Interviewer: The target is a 2Fe-2S ferredoxin-type domain-containing protein from Acidobacteriota: MAAPTTLFRPFTRLVKITILGKEFEVPENNPLLRCFQYLAPEAISYGRFCWNGECQSCRISFDLGDESASRAAISCKLMVQDGMRINGLTSEIRYGLRTLDLPKADE

The starting antibody Fv, with each chain numbered sequentially: VH: EVKLLESGGGLVKPGGSLKLSCTASGITISKYGMSWVRQIPEKRLEWVASIQFDGDIDYPDSVAGRFTISRDNVRNILYLQMSSLRSEDTALYYCARDPGFVYWGQGTLVTVSS VL: DIVMTQAAFSNPVTLGTSASISCRSTKSLLFSEDINLLYWYLQKPGQSPQLLIYQVSNRFSGVPNRFSSSGSGTDFTLRISRVEAEDVGVYYCAQDYKLPYTFGGGTKLEIK

Predicted structure:
């Protein structure tokens, strides 16, 4: 596998996102799945993700806050944006992020 | 107030080209994904192009290679360059804001006829 | 491509009563535990489409609560309680589960 510094696109700052209502700071200029890896390096690195858009394991649902409807996207291809709100996760992503103490999806 | 205004439609012969514009106000289109959706004169809606906020672009097979979506983020204008037009491309063309096609313009009519 | 199927006309309804509009997809739209990637739009006469409901259970901002939606997988229903005259138009379902995004053929709401 490539060294950690070669996995991330260059970034100079962190941007804010929310995942199921909880706020996190993640690298700018990176795909969202890479940002999940930033937050949970071991679990995401060893997860069964293709990292090339061919599988559906990294799917999420998100919106942008300002009167937007949510939509699905493949997090390995979706570039992160400041203010992005992740409101749905596949089981694979939720398990990969289990150390983040996210709220239960269905309460 | 969000307003989307399409222009550039008209009558063109098969094989011809047109460039559609969508001028946006009340939103910054670079913050959102934008799409073109067409409505065939009687009723059908068909998605024809999207550009995401990060610049990722998608087309259906029916227009791939013939249509090009682009945007001018400074002037807040979305474009659809259409080439190799066919009679089945005749439709009212809307621009719409993603996610969810939540705002639509009033459309610009493209008629492809010999 | 995922085909979205709707009847062309609703069962006619009297103003103030309930209407239901069905939509069926050729593939399951279930994305996660409780999220289905199914959307509802209304096109009123002479107007552009407008979003009513996204991902089955969410009304878009400004949409009256007499609009609701249910269903999962391949079968979905839009319900309009207390139908009003301004609800007349064509209702479309759509999916963003898989490219290309596709719309149903539309269901025209008929008033008795």
């Amino acid at each position: 596998m490539a060294a950690p510094t070669t996995l991330f696109r260059p970034f100079t700052r962190l941007v804010k996102i929310t995942i199921l209502g909880k706020e996190f700071e993640v690298p700018e200029n990176n795909p969202l799945l890479r940002c999940f890896q930033y937050l949970a390096p071991e679990a995401i690195s060893y997860g069964r993700f293709c990292w090339n858009g061919e599988c559906q394991s990294c799917r999420i649902s998100f919106d942008l806050g300002d009167e937007s409807a949510s939509r699905a996207a493949i997090s390995c291809k979706l570039m992160v944006q400041d203010g992005m709100r992740i409101n749905g996760l596949t089981s694979e992503i939720r398990y990969g992020l289990r150390t983040l103490d996210l709220p239960k999806a269905d309460e | 107030e969000v307003k989307l205004l399409e222009s550039g439609g008209g009558l063109v012969k098969p094989g011809g080209s047109l460039k559609l514009s969508c001028t946006a106000s009340g939103i910054t289109i670079s913050k959102y994904g934008m799409s073109w959706v067409r409505q065939i004169p009687e009723k059908r809606l068909e998605w024809v192009a999207s550009i995401q906020f990060d610049g990722d672009i998608d087309y259906p097979d029916s227009v791939a290679g013939r249509f090009t979506i682009s945007r001018d983020n400074v002037r807040n204008i979305l474009y659809l360059q259409m080439s190799s037009l066919r009679s089945e491309d005749t439709a009212l063309y809307y621009c719409a804001r993603d996610p969810g096609f939540v705002y639509w313009g009033q459309g610009t009519l493209v008629t492809v006829s010999s | 491509d995922i085909v979205m199927t709707q009847a062309a006309f609703s069962n006619p309804v009297t103003l103030g009563t309930s209407a239901s509009i069905s939509c069926r997809s050729t593939k399951s739209l279930l994305f996660s535990e409780d999220i289905n990637l199914l959307y509802w739009y209304l096109q009123k006469p002479g107007q552009s489409p407008q979003l009513l409901i996204y991902q089955v259970s969410n009304r878009f901002s400004g949409v009256p609560n007499r609009f609701s939606s249910s269903g999962s997988g391949t079968d979905f229903t839009l319900r309009i309680s207390r139908v009003e005259a301004e609800d007349v138009g064509v209702y479309y379902c759509a999916q963003d589960y898989k490219l290309p995004y596709t719309f149903g053929g539309g269901t025209k709401l008929e008033i008795k």

Designer: All structures and changes in binding here are predictions, not measurements.

Interviewer: With H: and L: marking the antibody chains and target residues unprefixed, what does L:S32N do?

Designer: This CDR-L1 serine only grazes L89. The mutation is predicted to impair binding severely. No reliable pose emerges, and so faint a contact doesn't explain why.

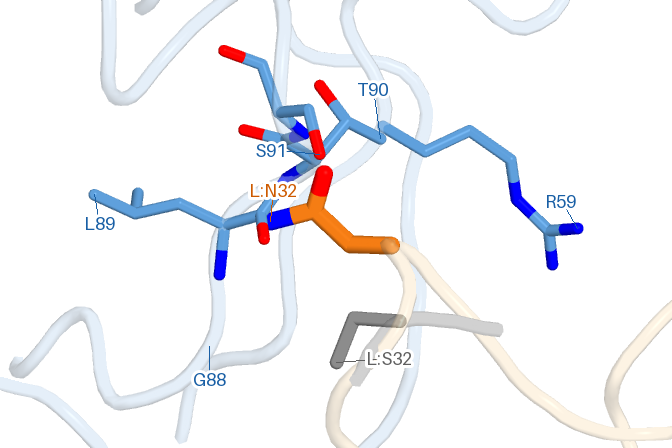
L:S32N overlaid on the earlier pose near G88, L89 and T90, with the old side chain gray, the new orange and target residues blue. Throughout, dashed lines are the polar contacts of just the one model drawn; some don't hold up in repeat predictions, and the text doesn't count them.

Interviewer: What about L:Y54H?

Designer: The framework tyrosine rests against A69 and S70. Histidine is predicted to improve binding and joins the running best. It keeps that packing and adds a hydrogen bond to the S70 backbone, probably because its smaller ring places a polar nitrogen within reach.

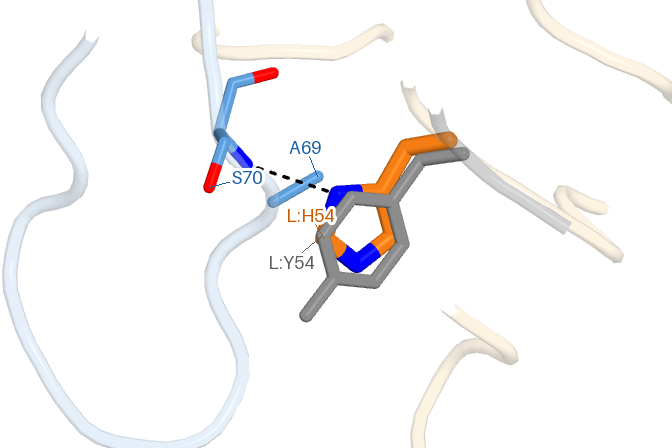
L:Y54H beside A69 and S70.

Interviewer: And L:H54N?

Designer: This replaces the ring that packs on A69 and bonds to S70. The mutant is far inferior by the score, with no dependable pose. Asparagine can hydrogen-bond too, so the ring's shape seems to matter.

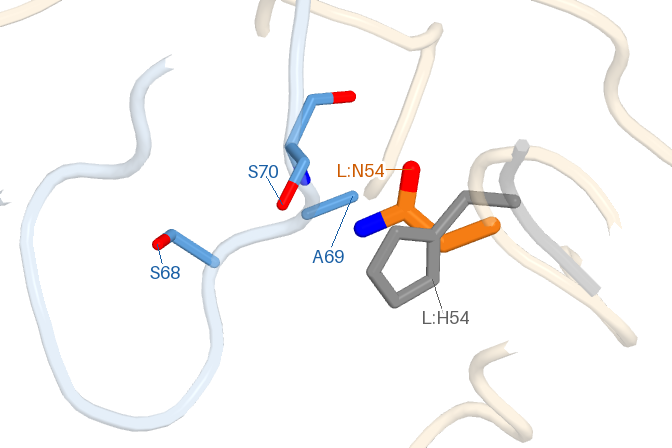
L:H54N overlaid on the earlier pose near S68, A69 and S70.

Interviewer: How does L:Y101F fare?

Designer: In CDR-L3, the tyrosine packs on R71 and hydrogen-bonds to it. Phenylalanine is superior by the score and is carried forward. Only the packing remains, suggesting that the ring is what counts, though the contacts don't explain the gain.

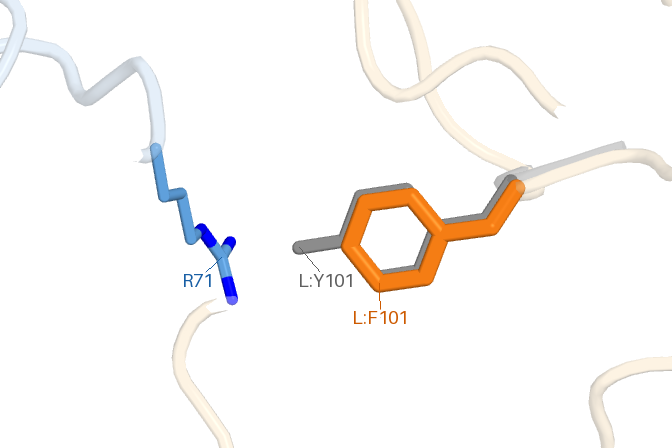
L:Y101F beside R71.

Interviewer: What happens with L:Y39T?

Designer: This CDR-L1 tyrosine hydrogen-bonds to the S70 backbone. Threonine is predicted to impair binding. It makes no lasting target contact, presumably being too short, and a new salt bridge from H:D98 to R71 doesn't compensate.

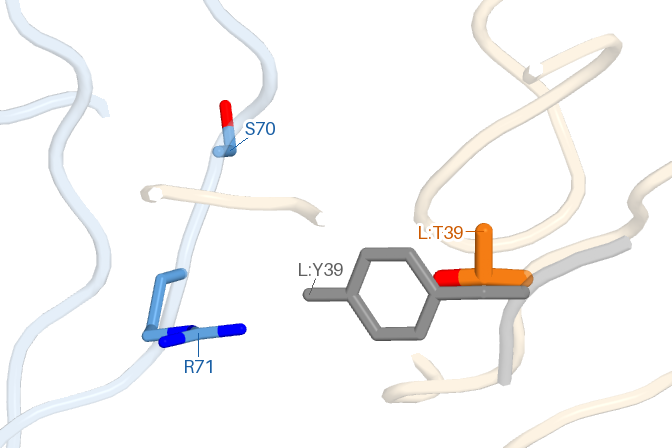
L:Y39T near S70 and R71.

Interviewer: And H:F53W, in the heavy chain?

Designer: The CDR-H2 phenylalanine lies against M79, Q81 and M84. The mutant is about level by the score, so phenylalanine stays. Tryptophan packs on F62, L64, L78 and M84 and bonds to the M79 backbone. This largely hydrophobic patch apparently accepts either aromatic.

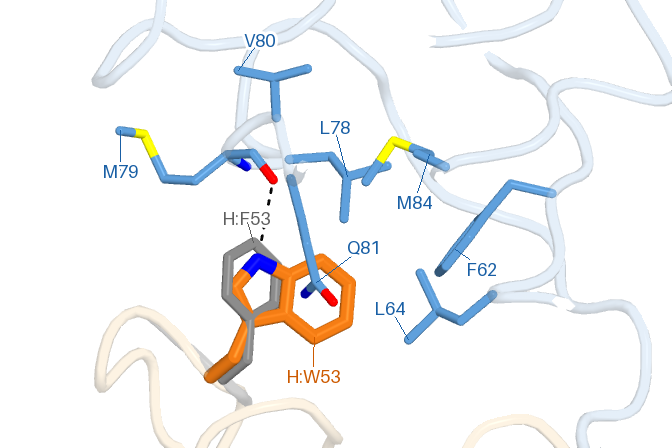
H:F53W among F62, L64, L78, M79 and M84.

Interviewer: What does L:F31L change?

Designer: The CDR-L1 ring covers R59, I60, G88 and T90. Leucine is inferior by the score. It touches R59, S61 and G88 but loses I60 and T90, while L:D96 gains a bond to the A72 backbone and L:Y97 packs on R59. A broad, flat ring probably fills this surface better.

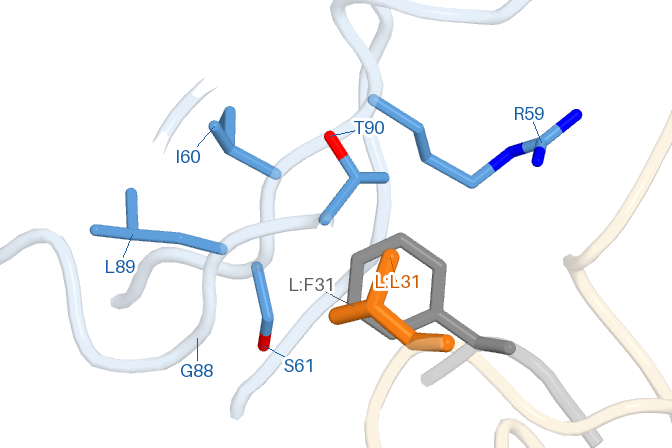
L:F31L near R59, I60, S61, G88 and T90.

Interviewer: How about H:R97K?

Designer: This CDR-H3 arginine hydrogen-bonds to the E67 backbone. Lysine is predicted to impair binding. It keeps both charge and bond, and H:P99 gains a backbone bond with A69, so the contacts leave the loss unexplained.

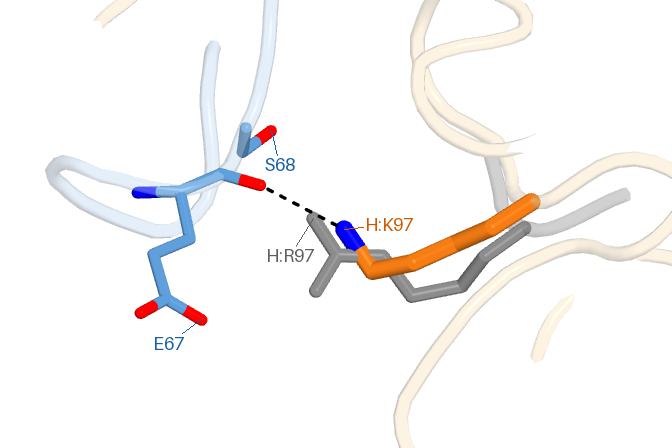
H:R97K beside E67 and S68.

Interviewer: Back in the light chain, L:H54F?

Designer: The histidine packs on A69 and S70 and bonds to the S70 backbone. By the score, phenylalanine is inferior. It keeps the packing but cannot make that bond, although H:P99 gains a backbone bond with A69. Together with tyrosine and asparagine, this suggests the site favors a compact ring with a well-placed polar atom.

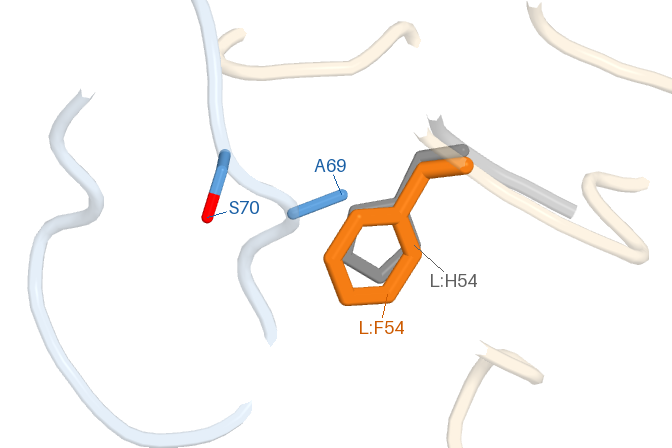
L:H54F beside A69 and S70.

Interviewer: What comes of L:Y97W?

Designer: This CDR-L3 residue bonds to R59 through its own backbone. Predicted binding is essentially unchanged, and tyrosine stays. Tryptophan makes the same bond, which plausibly depends little on the ring attached.

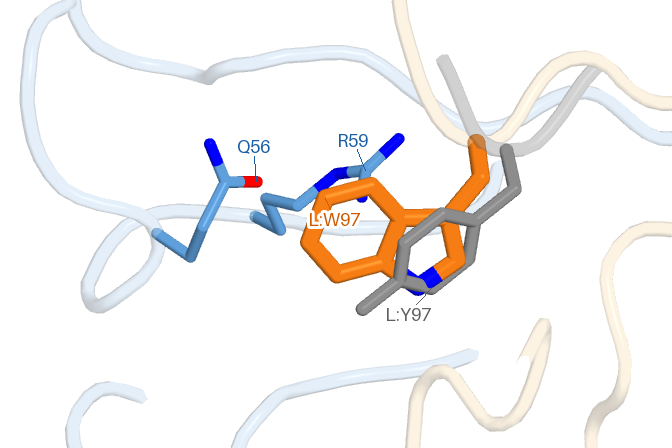
L:Y97W near Q56 and R59.

Interviewer: And H:D54S?

Designer: The CDR-H2 aspartate leans on M79. The mutant is comparable by the score and isn't adopted. Serine touches M79 too, so the negative charge appears dispensable.

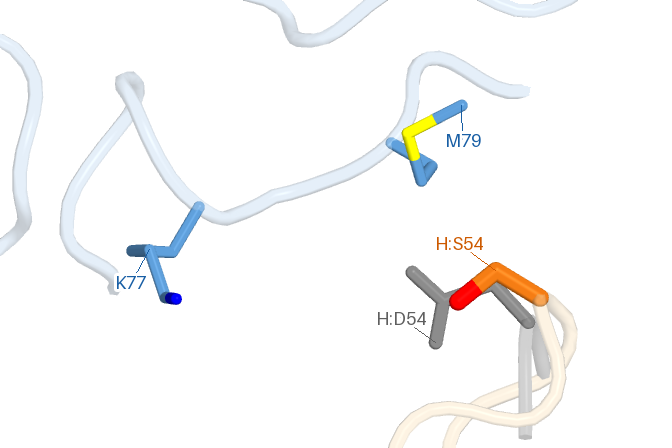
H:D54S near K77 and M79.

Interviewer: What does H:K31R do?

Designer: In CDR-H1, the lysine's backbone hydrogen-bonds to Q81. Arginine is predicted to leave binding much as it is, so lysine remains. It keeps that bond and adds one to the L64 backbone, perhaps too exposed to water to contribute much.

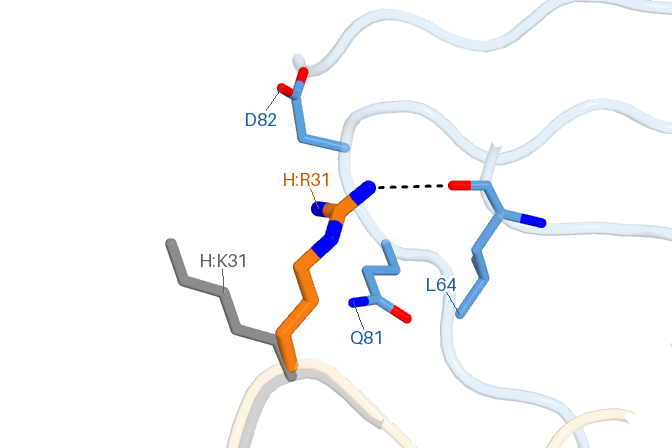
H:K31R near L64, Q81 and D82.

Interviewer: How does H:G100S turn out?

Designer: This CDR-H3 glycine just brushes A69. Serine is inferior by the score. It does gain a hydrogen bond to the S70 backbone, but the loop may need glycine's flexibility or small size more.

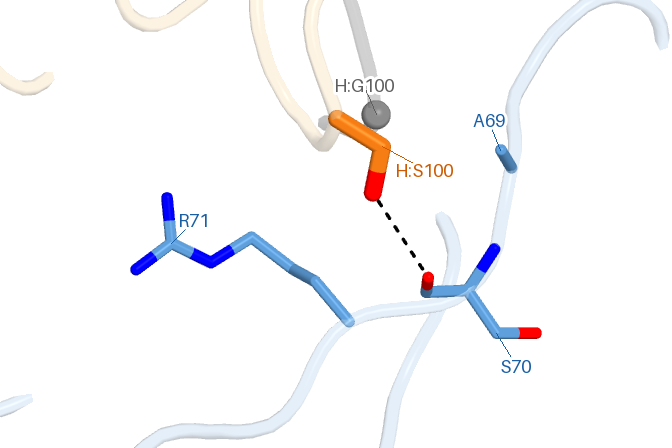
H:G100S beside A69, S70 and R71.

Interviewer: And H:F53M?

Designer: The phenylalanine sits against M79, Q81 and M84. Methionine is predicted to impair binding. It packs only on Q81, and H:R97 loses its bond to E67, though H:D98 gains a salt bridge with R71. Since tryptophan is tolerated, the patch seems to want aromatic breadth beyond mere hydrophobicity.

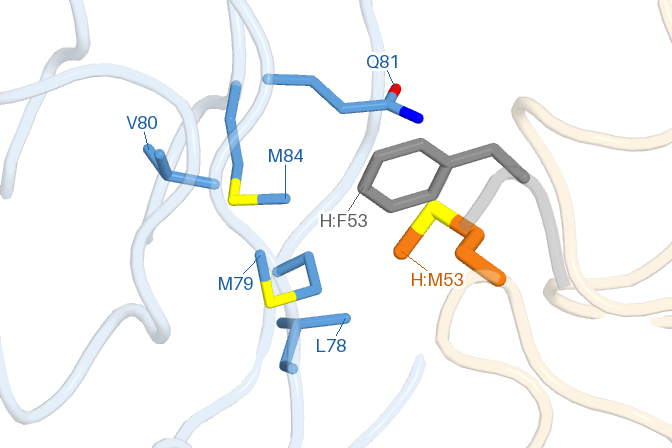
H:F53M near M79, Q81 and M84.

Interviewer: What about L:I35F?

Designer: The CDR-L1 isoleucine scarcely reaches N87 and G88. The mutant is inferior by the score. Phenylalanine packs on G88, and L:D34 forms a salt bridge with R94, so the added contacts don't account for the decline.

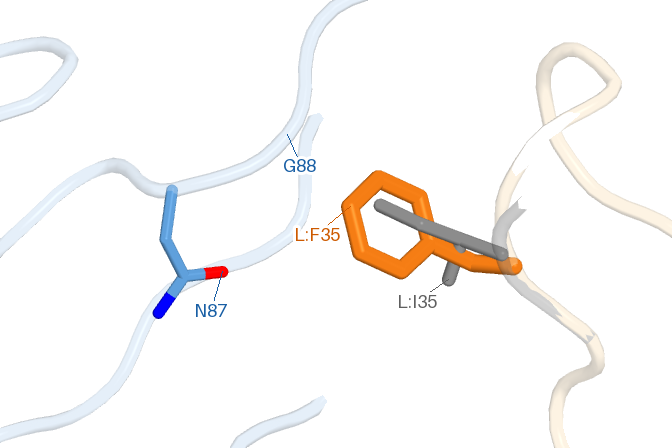
L:I35F beside N87 and G88.

Interviewer: What is the result of L:Q55Y?

Designer: This CDR-L2 glutamine hydrogen-bonds to S61 and packs on S70. Tyrosine is predicted to impair binding sharply. No trustworthy pose is found; a bulky, rigid ring may not fit where the slender amide does.

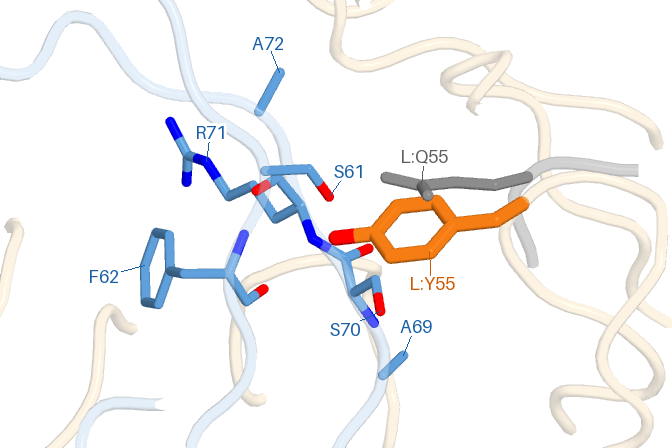
L:Q55Y overlaid on the earlier pose near S61, S70 and R71.

Interviewer: And H:P99D?

Designer: The CDR-H3 proline packs on L64 and R71. Aspartate is predicted to improve binding and enters the running best. It packs on S68, hydrogen-bonds to it and pairs backbone to backbone with A69. H:D98 gains a salt bridge and a backbone bond with R71, and L:D96 bonds to the A72 backbone. A short polar side chain probably suits S68, and replacing proline may let the loop settle.

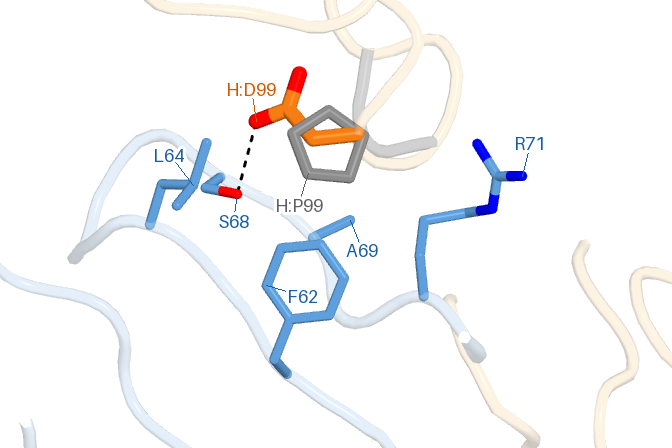
H:P99D near L64, S68, A69 and R71.

Interviewer: What does H:D99I do?

Designer: It replaces the aspartate bonded to S68 and A69. By the score, isoleucine is far inferior. It packs only on R71, while H:F53 loses Q81 and L:D96 loses its A72 bond. So removing proline is evidently not enough: the polar contact with S68 likely matters, and a branched hydrophobe may distort the loop.

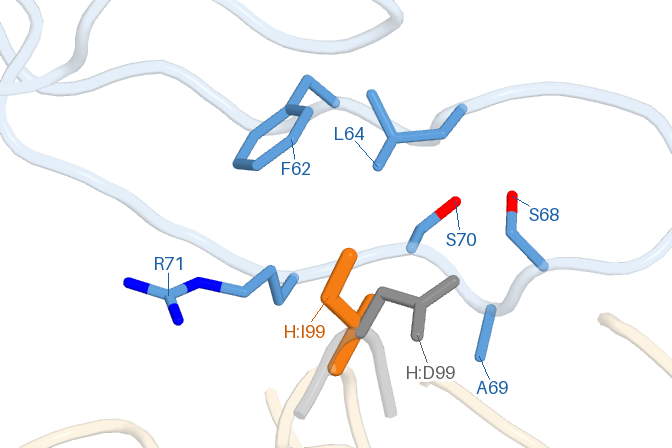
H:D99I near S68, A69 and R71.

Interviewer: Which design is best overall?

Designer: The one carrying L:Y54H/L:Y101F/H:P99D. It is far superior to the start by the score, though its predicted interface is only moderately confident.

Its sequences are: VH: EVKLLESGGGLVKPGGSLKLSCTASGITISKYGMSWVRQIPEKRLEWVASIQFDGDIDYPDSVAGRFTISRDNVRNILYLQMSSLRSEDTALYYCARDDGFVYWGQGTLVTVSS VL: DIVMTQAAFSNPVTLGTSASISCRSTKSLLFSEDINLLYWYLQKPGQSPQLLIHQVSNRFSGVPNRFSSSGSGTDFTLRISRVEAEDVGVYYCAQDYKLPFTFGGGTKLEIK

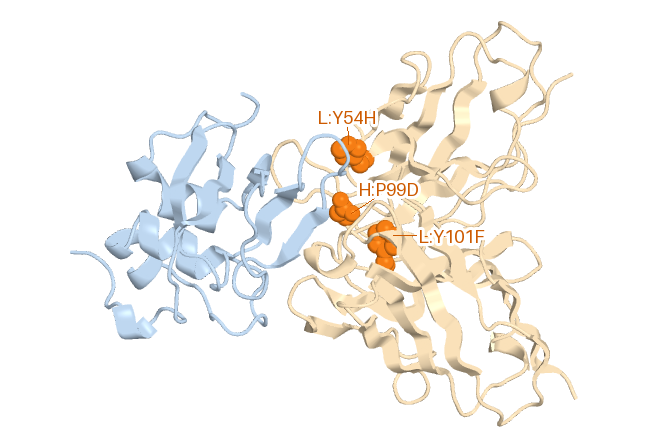
The final complex, with the target pale blue, the binder pale orange and side chains that differ from the start as orange spheres.

Interviewer: What does this target want from a binder?

Designer: The predictions favor polar partners along E67 to A72, often bonding to its backbone: arginine at H:97, aspartate at H:99, tyrosine at L:39 and histidine at L:54, with a slim glutamine at L:55 reaching S61. R71 pairs with H:D98 and L:D96, and phenylalanine is preferred to tyrosine at nearby L:101. On the flanks, they favor aromatics at L:31, over R59, I60 and T90, and at H:53, by M79. H:31, H:54 and L:97 tolerate the substitutions tried.

They disfavor giving up the rings at L:31, L:39, L:54 and H:53, putting isoleucine at H:99, and enlarging L:S32, L:I35, L:Q55 or H:G100. An extra hydrogen bond or salt bridge alone is no guarantee of better predicted binding.